The target was a toxic cation resistance protein from Streptomyces: MAAISLRKVEETAPALVSLYKTAGVSLTKHGMDGLRAAVYLVIDYSGSMKPYYKDGSVQALADRVLGLSAHLDDDGRVPVVFFSTDVDAETDIGLADHQGRIERIVAGLGHMGKTSYHLAMDAVIDHYLDSGSREPALVVFQTDGGPINKLAAERYLCKAARLPLFWQFIGFGDPSSKQFDYLRKLDELSVPDKRCVDNAGFFHAGQDPRKVSDAELYDRLVAEFPKWLVAARAQGIVPPRD

The starting binder was a helical miniprotein of 63 residues: MNKRLKKKMFKDGFTEEEFDILFIDDDFDKLFGNTAFGRRLRKKFNRFFSKHPELDDLSEDDD

Backbone model:
Amino acid sequence: MAAISLRKVEETAPALVSLYKTAGVSLTKHGMDGLRAAVYLVIDYSGSMKPYYKDGSVQALADRVLGLSAHLDDDGRVPVVFFSTDVDAETDIGLADHQGRIERIVAGLGHMGKTSYHLAMDAVIDHYLDSGSREPALVVFQTDGGPINKLAAERYLCKAARLPLFWQFIGFGDPSSKQFDYLRKLDELSVPDKRCVDNAGFFHAGQDPRKVSDAELYDRLVAEFPKWLVAARAQGIVPPRD
Amino acid sequence: MNKRLKKKMFKDGFTEEEFDILFIDDDFDKLFGNTAFGRRLRKKFNRFFSKHPELDDLSEDDD
């Protein structure tokens, strides 16, 4: 059963109903019916991201993540981290306030910077640890380039492999760009000696992320998470089901 | 092993123990145990790597 009912979505966020239904199809397809998980959204606020804020690609991703989260998490809110050189904002977004939310948050932010992955990762880890939750978490990590500090990002992923967090990276932009070399290697490698579980995945949404159909996006968002969850439970990272 | 990285971190005030917790030890709780020490160490680590993006391709001695 979904955490938030279709009726509640129809009443609170009618514009998200189609996304909610499409997400439900993908969750059923991947055997995630009745699963409960926290959902985090991490959004790149580097200077090169400016066109994606202007053309609505970032808001579209946020809406899609909300449609998914409504099935998995009953608190109605998705924690959102915006990052560039630093963590630019730590906030949330929900069904009732999703329209125009990205623009309102960004209007209060300063200069766009670079891509300090490790700071965004630390912010998510801090939030998770402070929550006291033992639920698995899906971290949707959006970016248009590689990290400014690859070693630091790798260190966090390695140490966070013992936390019940799965890091789903999504690339915006030219899929062939060398900016994604780090993320492609991350996705292609088996668990390296420095990690105990393969806790990360990557896929590219292309130069116009809005052209990826909702069904395809959801299938990709949830393709690896249930596989990781089986492995994480086997290793005691995530508690077994009740 | 990571002699160049270690040297730079020690100059920035990291101790041998702190380096070991970050790069060598498999002790998750020292870093992520929700303690004042762990939080301060992560903050120190974050500041260090923000100041030193040139360290991305450090040579590491593997087993």

The site lay mainly along two target helices. One carried the acidic residues D122, D126 and D130. The other presented L151, A152 and Y156 beside the basic residues R155, K159 and R162. In the starting complex, binder R39 and R42 formed salt bridges with the acidic helix, while binder F28, L31, F32, F45 and F49 lay along its neighbour. All structures and binding outcomes described here were computed, and none was measured in an experiment. Each design was made from the best one so far, called the baseline, and compared with it.

## Design 1: R42A

Binder R42, in helix 4, formed salt bridges with target D122 and D126 and rested against Y156. By the model's reckoning, the R42A variant was a weaker binder than the baseline. It could not be placed reliably on the target, so its contacts were unknown. Alanine lacks both the charge and the reach of arginine, and with nothing else changed, the loss of those salt bridges probably went uncompensated.

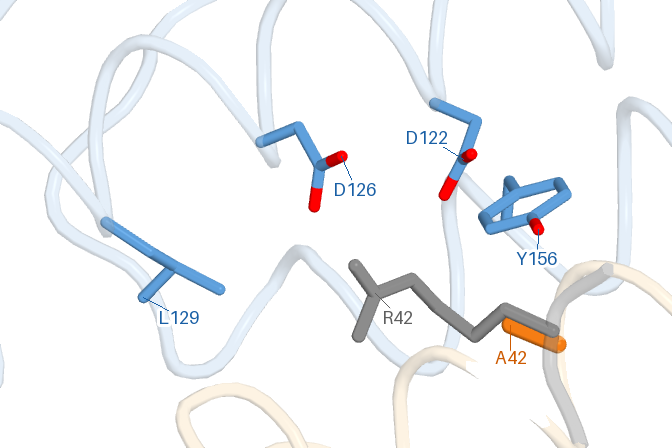
R42A laid onto the baseline pose, with the old side chain in gray, the new one in orange, and target D122, D126, L129 and Y156 in blue. Here and below, any dashes link polar atoms that lie close in one sampled model; the text follows the consensus of the predictions, so the two can differ.

## Design 2: P53R

Binder P53, in helix 5, only grazed target I148 and N149. When P53R was assessed, the predicted effect was detrimental. No dependable structure of the complex emerged, and such light original contacts did not explain the result. Proline restricts the backbone and may have helped to set the direction of this helix.

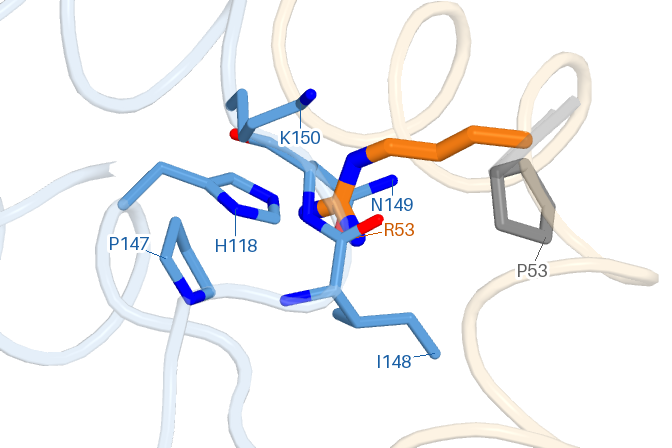
P53R laid onto the baseline pose, near target H118, I148, N149 and K150.

## Design 3: L22F

Binder L22, in helix 2, hydrogen-bonded through its backbone to target R155. Set against the baseline, the L22F variant had inferior predicted binding. Its position on the target was uncertain. Phenylalanine can make the same backbone bond, so the cause may have been a larger, stiffer side chain that fitted poorly where helix 2 approached the target.

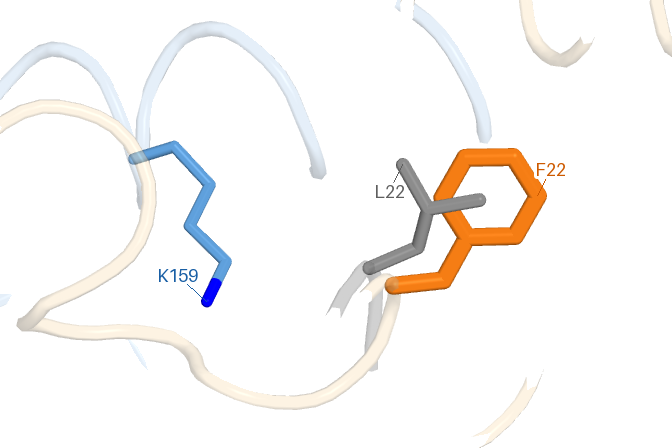
L22F superimposed on the baseline pose beside target K159.

## Design 4: D56F

Binder D56, in helix 5, lay against target N149 and K150 and hydrogen-bonded to the K150 backbone. The model judged the D56F variant a weaker binder than the baseline and gave no trustworthy arrangement for it. An exposed stretch of backbone suits a small polar partner, and a phenyl ring presumably could not replace the bond made by aspartate.

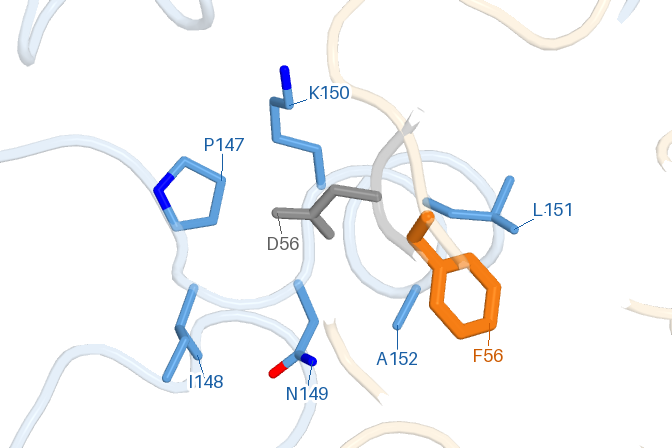
D56F laid onto the baseline pose, with target residues P147 through A152.

## Design 5: D56L

D56L put a smaller, aliphatic side chain in place of the same binder aspartate, beside target N149 and K150. The computed verdict on this substitution was unfavorable, and the binding mode again remained unresolved. Two hydrophobic residues of different shape had now fared alike, which suggested that the loss of the carboxylate mattered more than the shape of its replacement.

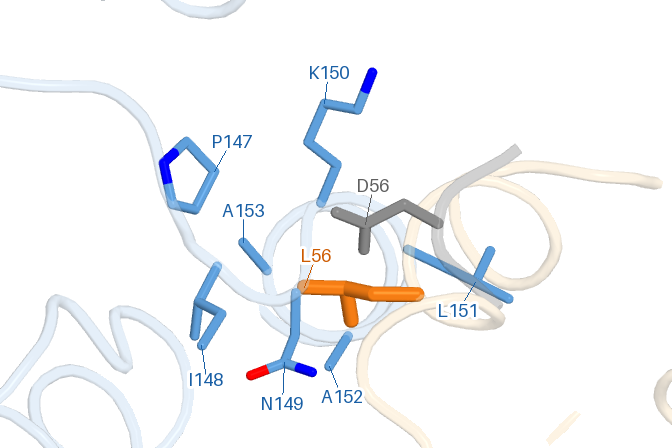
D56L laid onto the baseline pose, with target residues P147 through A153.

## Design 6: R42E

R42E reversed the charge of the binder arginine that paired with target D122 and D126 and touched Y156. Compared with the baseline, the variant was predicted to bind less well. No contacts could be assigned with confidence. Glutamate would have faced two target carboxylates, so repulsion was a likely contributor, in addition to the missing salt bridges.

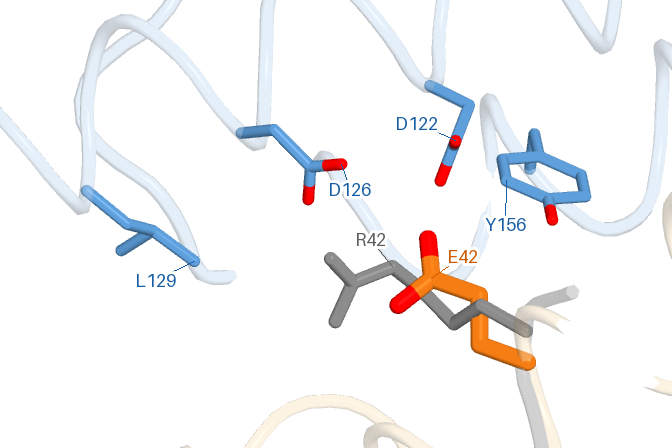
R42E shown with target D122, D126, L129 and Y156.

## Design 7: F49K

Binder F49, in helix 4, covered target L151 and A152, and its backbone hydrogen-bonded to N149. In the model's estimation, F49K made a poorer binder than the baseline. The variant had no well-defined placement. A flexible chain ending in a charge was probably an inadequate replacement for an aromatic ring on this small nonpolar patch.

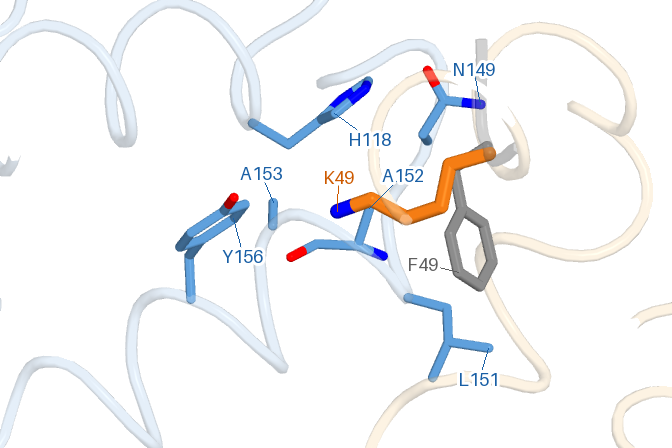
F49K superimposed on the baseline pose, near target N149, L151, A152 and Y156.

## Design 8: L31W

Binder L31, in helix 3, leaned against target K159. Evaluation of L31W returned a prediction of weaker binding, with a geometry too uncertain to interpret. The hydrocarbon stem of lysine can accommodate either leucine or tryptophan in principle, so the likelier difficulty was finding room for the much larger indole ring.

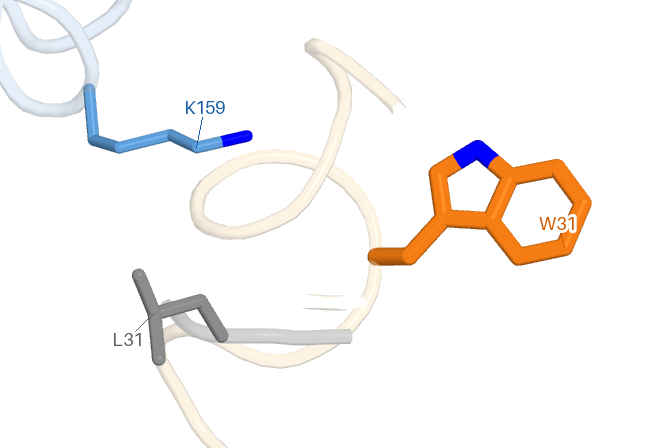
L31W laid onto the baseline pose beside target K159.

## Design 9: F49D

F49D placed a short acidic side chain where the binder's ring had met target L151 and A152. Against the baseline, its modelled binding was inferior, and no reliable complex was obtained. Since lysine and aspartate had both been unfavorable, lost hydrophobic contact was a better explanation than the sign of the charge. The starting sequence remained the baseline.

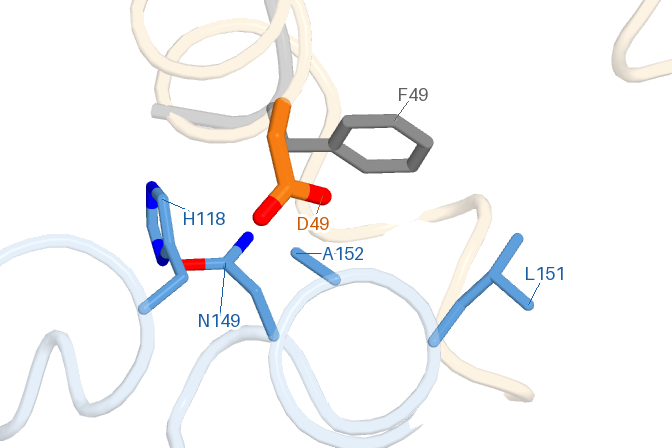
F49D laid onto the baseline pose, with target H118, N149, L151 and A152.

## Design 10: F28I

Binder F28, in helix 3, rested on target R162. By the model's reckoning, the F28I variant was a far stronger binder than the baseline. Isoleucine kept the contact with R162 and added one with target L163. Its compact, branched side chain probably fitted this end of the site better than the flat ring, meeting both the arginine stem and the neighbouring leucine. F28I was carried forward.

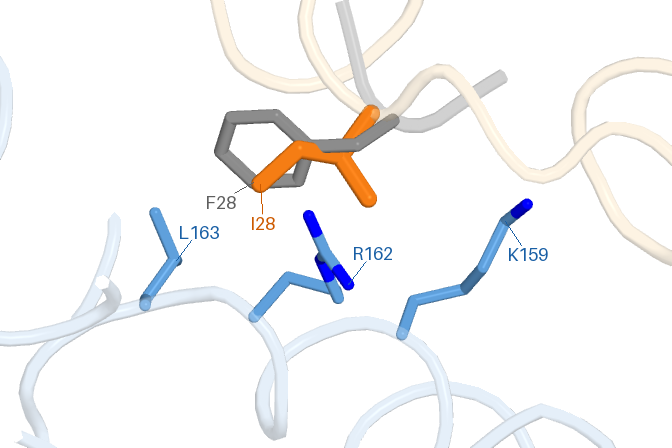
F28I shown with target K159, R162 and L163.

## Design 11: T35H

Binder T35, in helix 4, had no persistent contact with the target. T35H was assessed on the new baseline, and the predicted effect was beneficial. The histidine made no stable target contact in this complex either. Elsewhere, binder R39 recovered a salt bridge with target D130 seen in the starting complex, while binder N46 lost a backbone hydrogen bond to target H118. An indirect effect on the seating of helix 4 was possible, but the contacts gave no clear explanation. T35H joined F28I in the baseline.

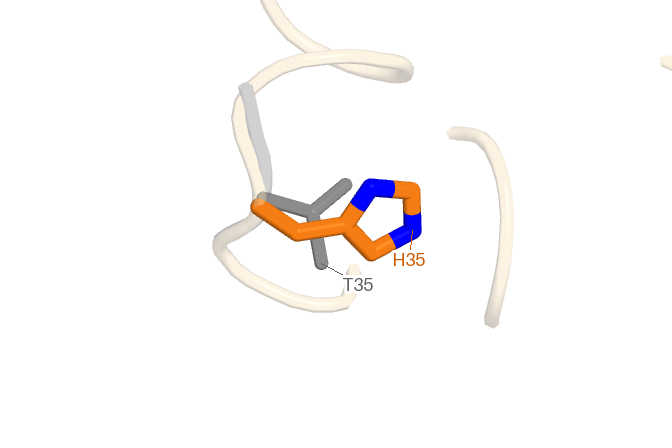
T35H, with no target residue near enough to be drawn.

## Design 12: D29V

Binder D29, in helix 3, likewise had no lasting partner on the target. When the D29V variant was set against the baseline, its predicted binding was far inferior. Valine also made no steady contact, but the binder shifted. Binder F32 left target L129, K159 and L163 for Y156. New hydrogen bonds joined the backbone of binder G33 to target D126, and binder N46 to target H118.

The aspartate may have supported the local conformation that held F32 between the two target helices. On that reading, a residue outside the interface helped to position one at its centre. D29 was retained.

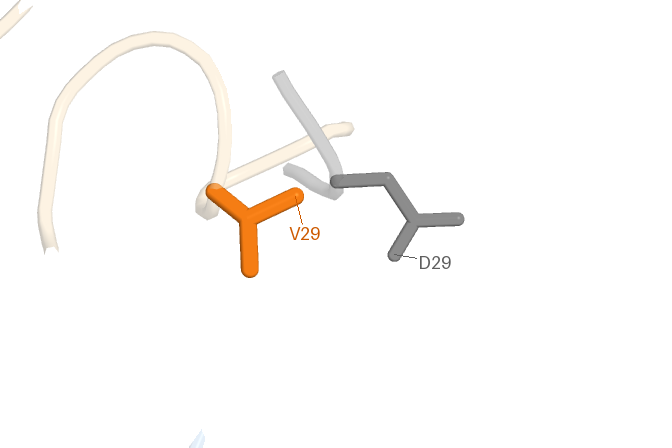
D29V, with no target residue close enough to appear.

## Design 13: R42A, F45L and E60W

This design combined three binder substitutions. In the baseline, R42 formed salt bridges with target D122 and D126 and touched Y156. F45, one turn along helix 4, contacted target A152, R155 and Y156. E60, in the C-terminal tail, had no consistent partner, although it had lain near the like charge of target E154 in the starting complex.

The model rated the triple variant a stronger binder than the baseline. The binder shifted on the target, with A42 touching Y156 and hydrogen-bonding through its backbone to H118. L45 kept only the contact with target A152, and W60 settled against target L151. Binder F23 also gained contact with L151, and binder L31 and F32 both reached target Y156. In exchange, binder F32 lost target L129, R39 lost its salt bridge to D130, and N46 lost its hydrogen bond to D122.

The two smaller side chains may have let the binder reseat around target Y156, while tryptophan added nonpolar contact at the edge. No single substitution could be credited. R42A alone had been unfavorable in the starting sequence, so its effect probably depended on its surroundings. All three were carried forward.

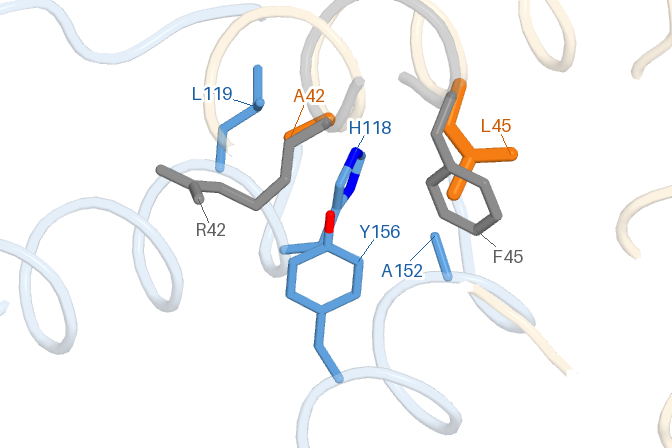
R42A and F45L, with the previous binder laid onto the new pose beside target H118, L119, A152 and Y156.

## Design 14: D61Y

Binder D61, in the tail, made only glancing contact with target K194. On assessment, D61Y was essentially inconsequential for predicted binding. The tyrosine nevertheless lay against target L151, E154 and K194 and hydrogen-bonded to R155. Binder A42 gained contact with target L119, and binder H35, which by now reached the target, exchanged a hydrogen bond to the D126 backbone for contact and a hydrogen bond with D130.

The added contacts did not account for the neutral result, although the cost of ordering a flexible tail might have offset them. The substitution was not kept.

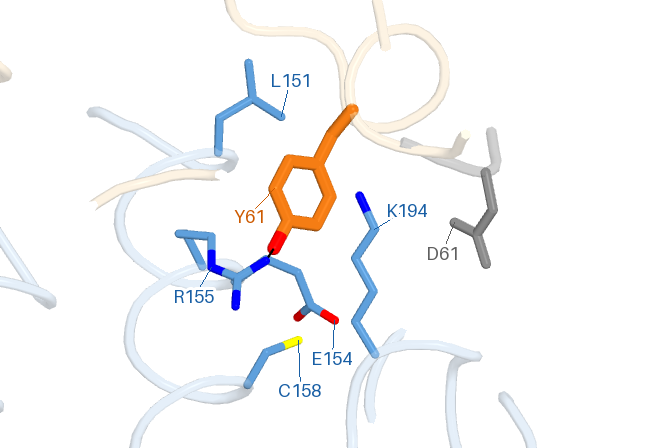
D61Y, with the previous binder laid onto the new pose near target L151, E154, R155 and K194.

## Design 15: A42F

Binder A42 touched target Y156 and hydrogen-bonded through its backbone to H118. Compared with the baseline, the A42F variant had far inferior computed binding. The new ring contacted target H118, A152 and Y156, while binder F32 gained target A160 and binder N46 gained N149. However, binder I28 lost contact with target K159, H35 lost its bond to the target D126 backbone, and R39 lost a salt bridge with target E90.

The rigid ring probably acted as a wedge in an interface that had settled around alanine, gaining local contacts at the expense of more distant ones. A42 was retained.

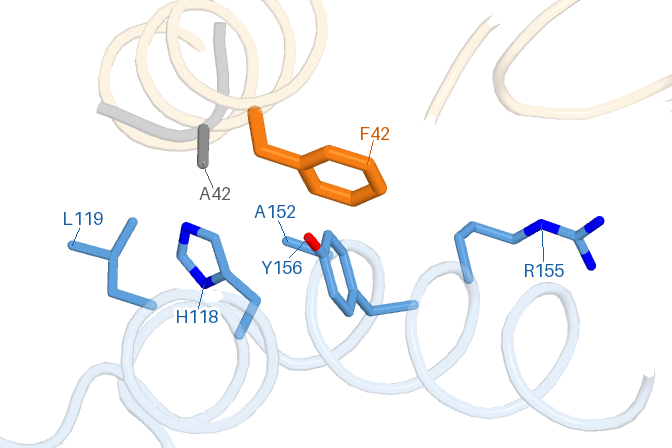
A42F shown with target H118, L119, A152, R155 and Y156.

## The resulting binder and its site

The best binder overall was design 13, which carried F28I, T35H, R42A, F45L and E60W. Its predicted binding was far better than that of the starting sequence, and its interface was modelled with confidence.

Its sequence was: MNKRLKKKMFKDGFTEEEFDILFIDDDIDKLFGNHAFGRRLAKKLNRFFSKHPELDDLSWDDD

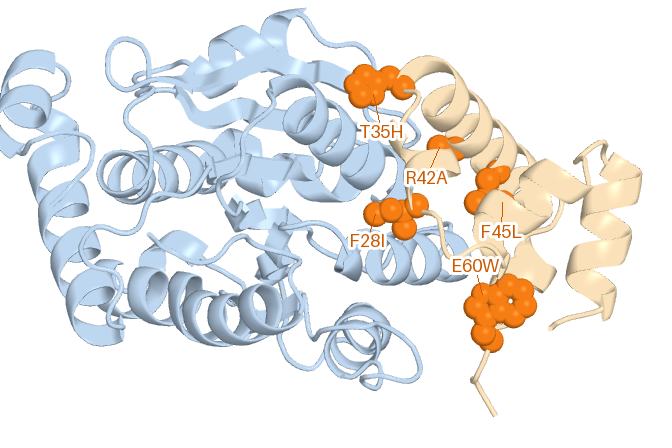
The whole final complex, with the target in pale blue, the binder in pale orange, and side chains that differ from the start as orange spheres.

The predictions favored a binder that laid well-fitted hydrophobic side chains along the target from L151 to L163. The clearest single gain came from isoleucine at binder position 28, which finally contacted target K159, R162 and L163. Binder L22, L31, F32 and A42 surrounded target Y156, binder F23, F49 and W60 gathered around L151, and binder L45 covered A152. Alanine at 42, leucine at 45 and tryptophan at 60 were supported only as a set.

Polar groups completed the favored interface. Binder R39 paired with target E90, D122 and D126, binder K43 with D86, and binder H35 hydrogen-bonded to D126. Binder N46 bonded to target T85, S116 and N149, although positions 39, 43 and 46 were never varied. At binder position 56, aspartate engaged the backbone of target K150 and L151 and was preferred to either hydrophobic replacement.

The predictions disfavored larger aromatic residues at binder positions 22, 31 and 42, an acid at 42, and either charge at 49. They also argued against D29V and P53R, even though the original residues made little or no contact with the target. Overall, they favored side chains sized to the available space, since extra contacts alone did not ensure better predicted binding.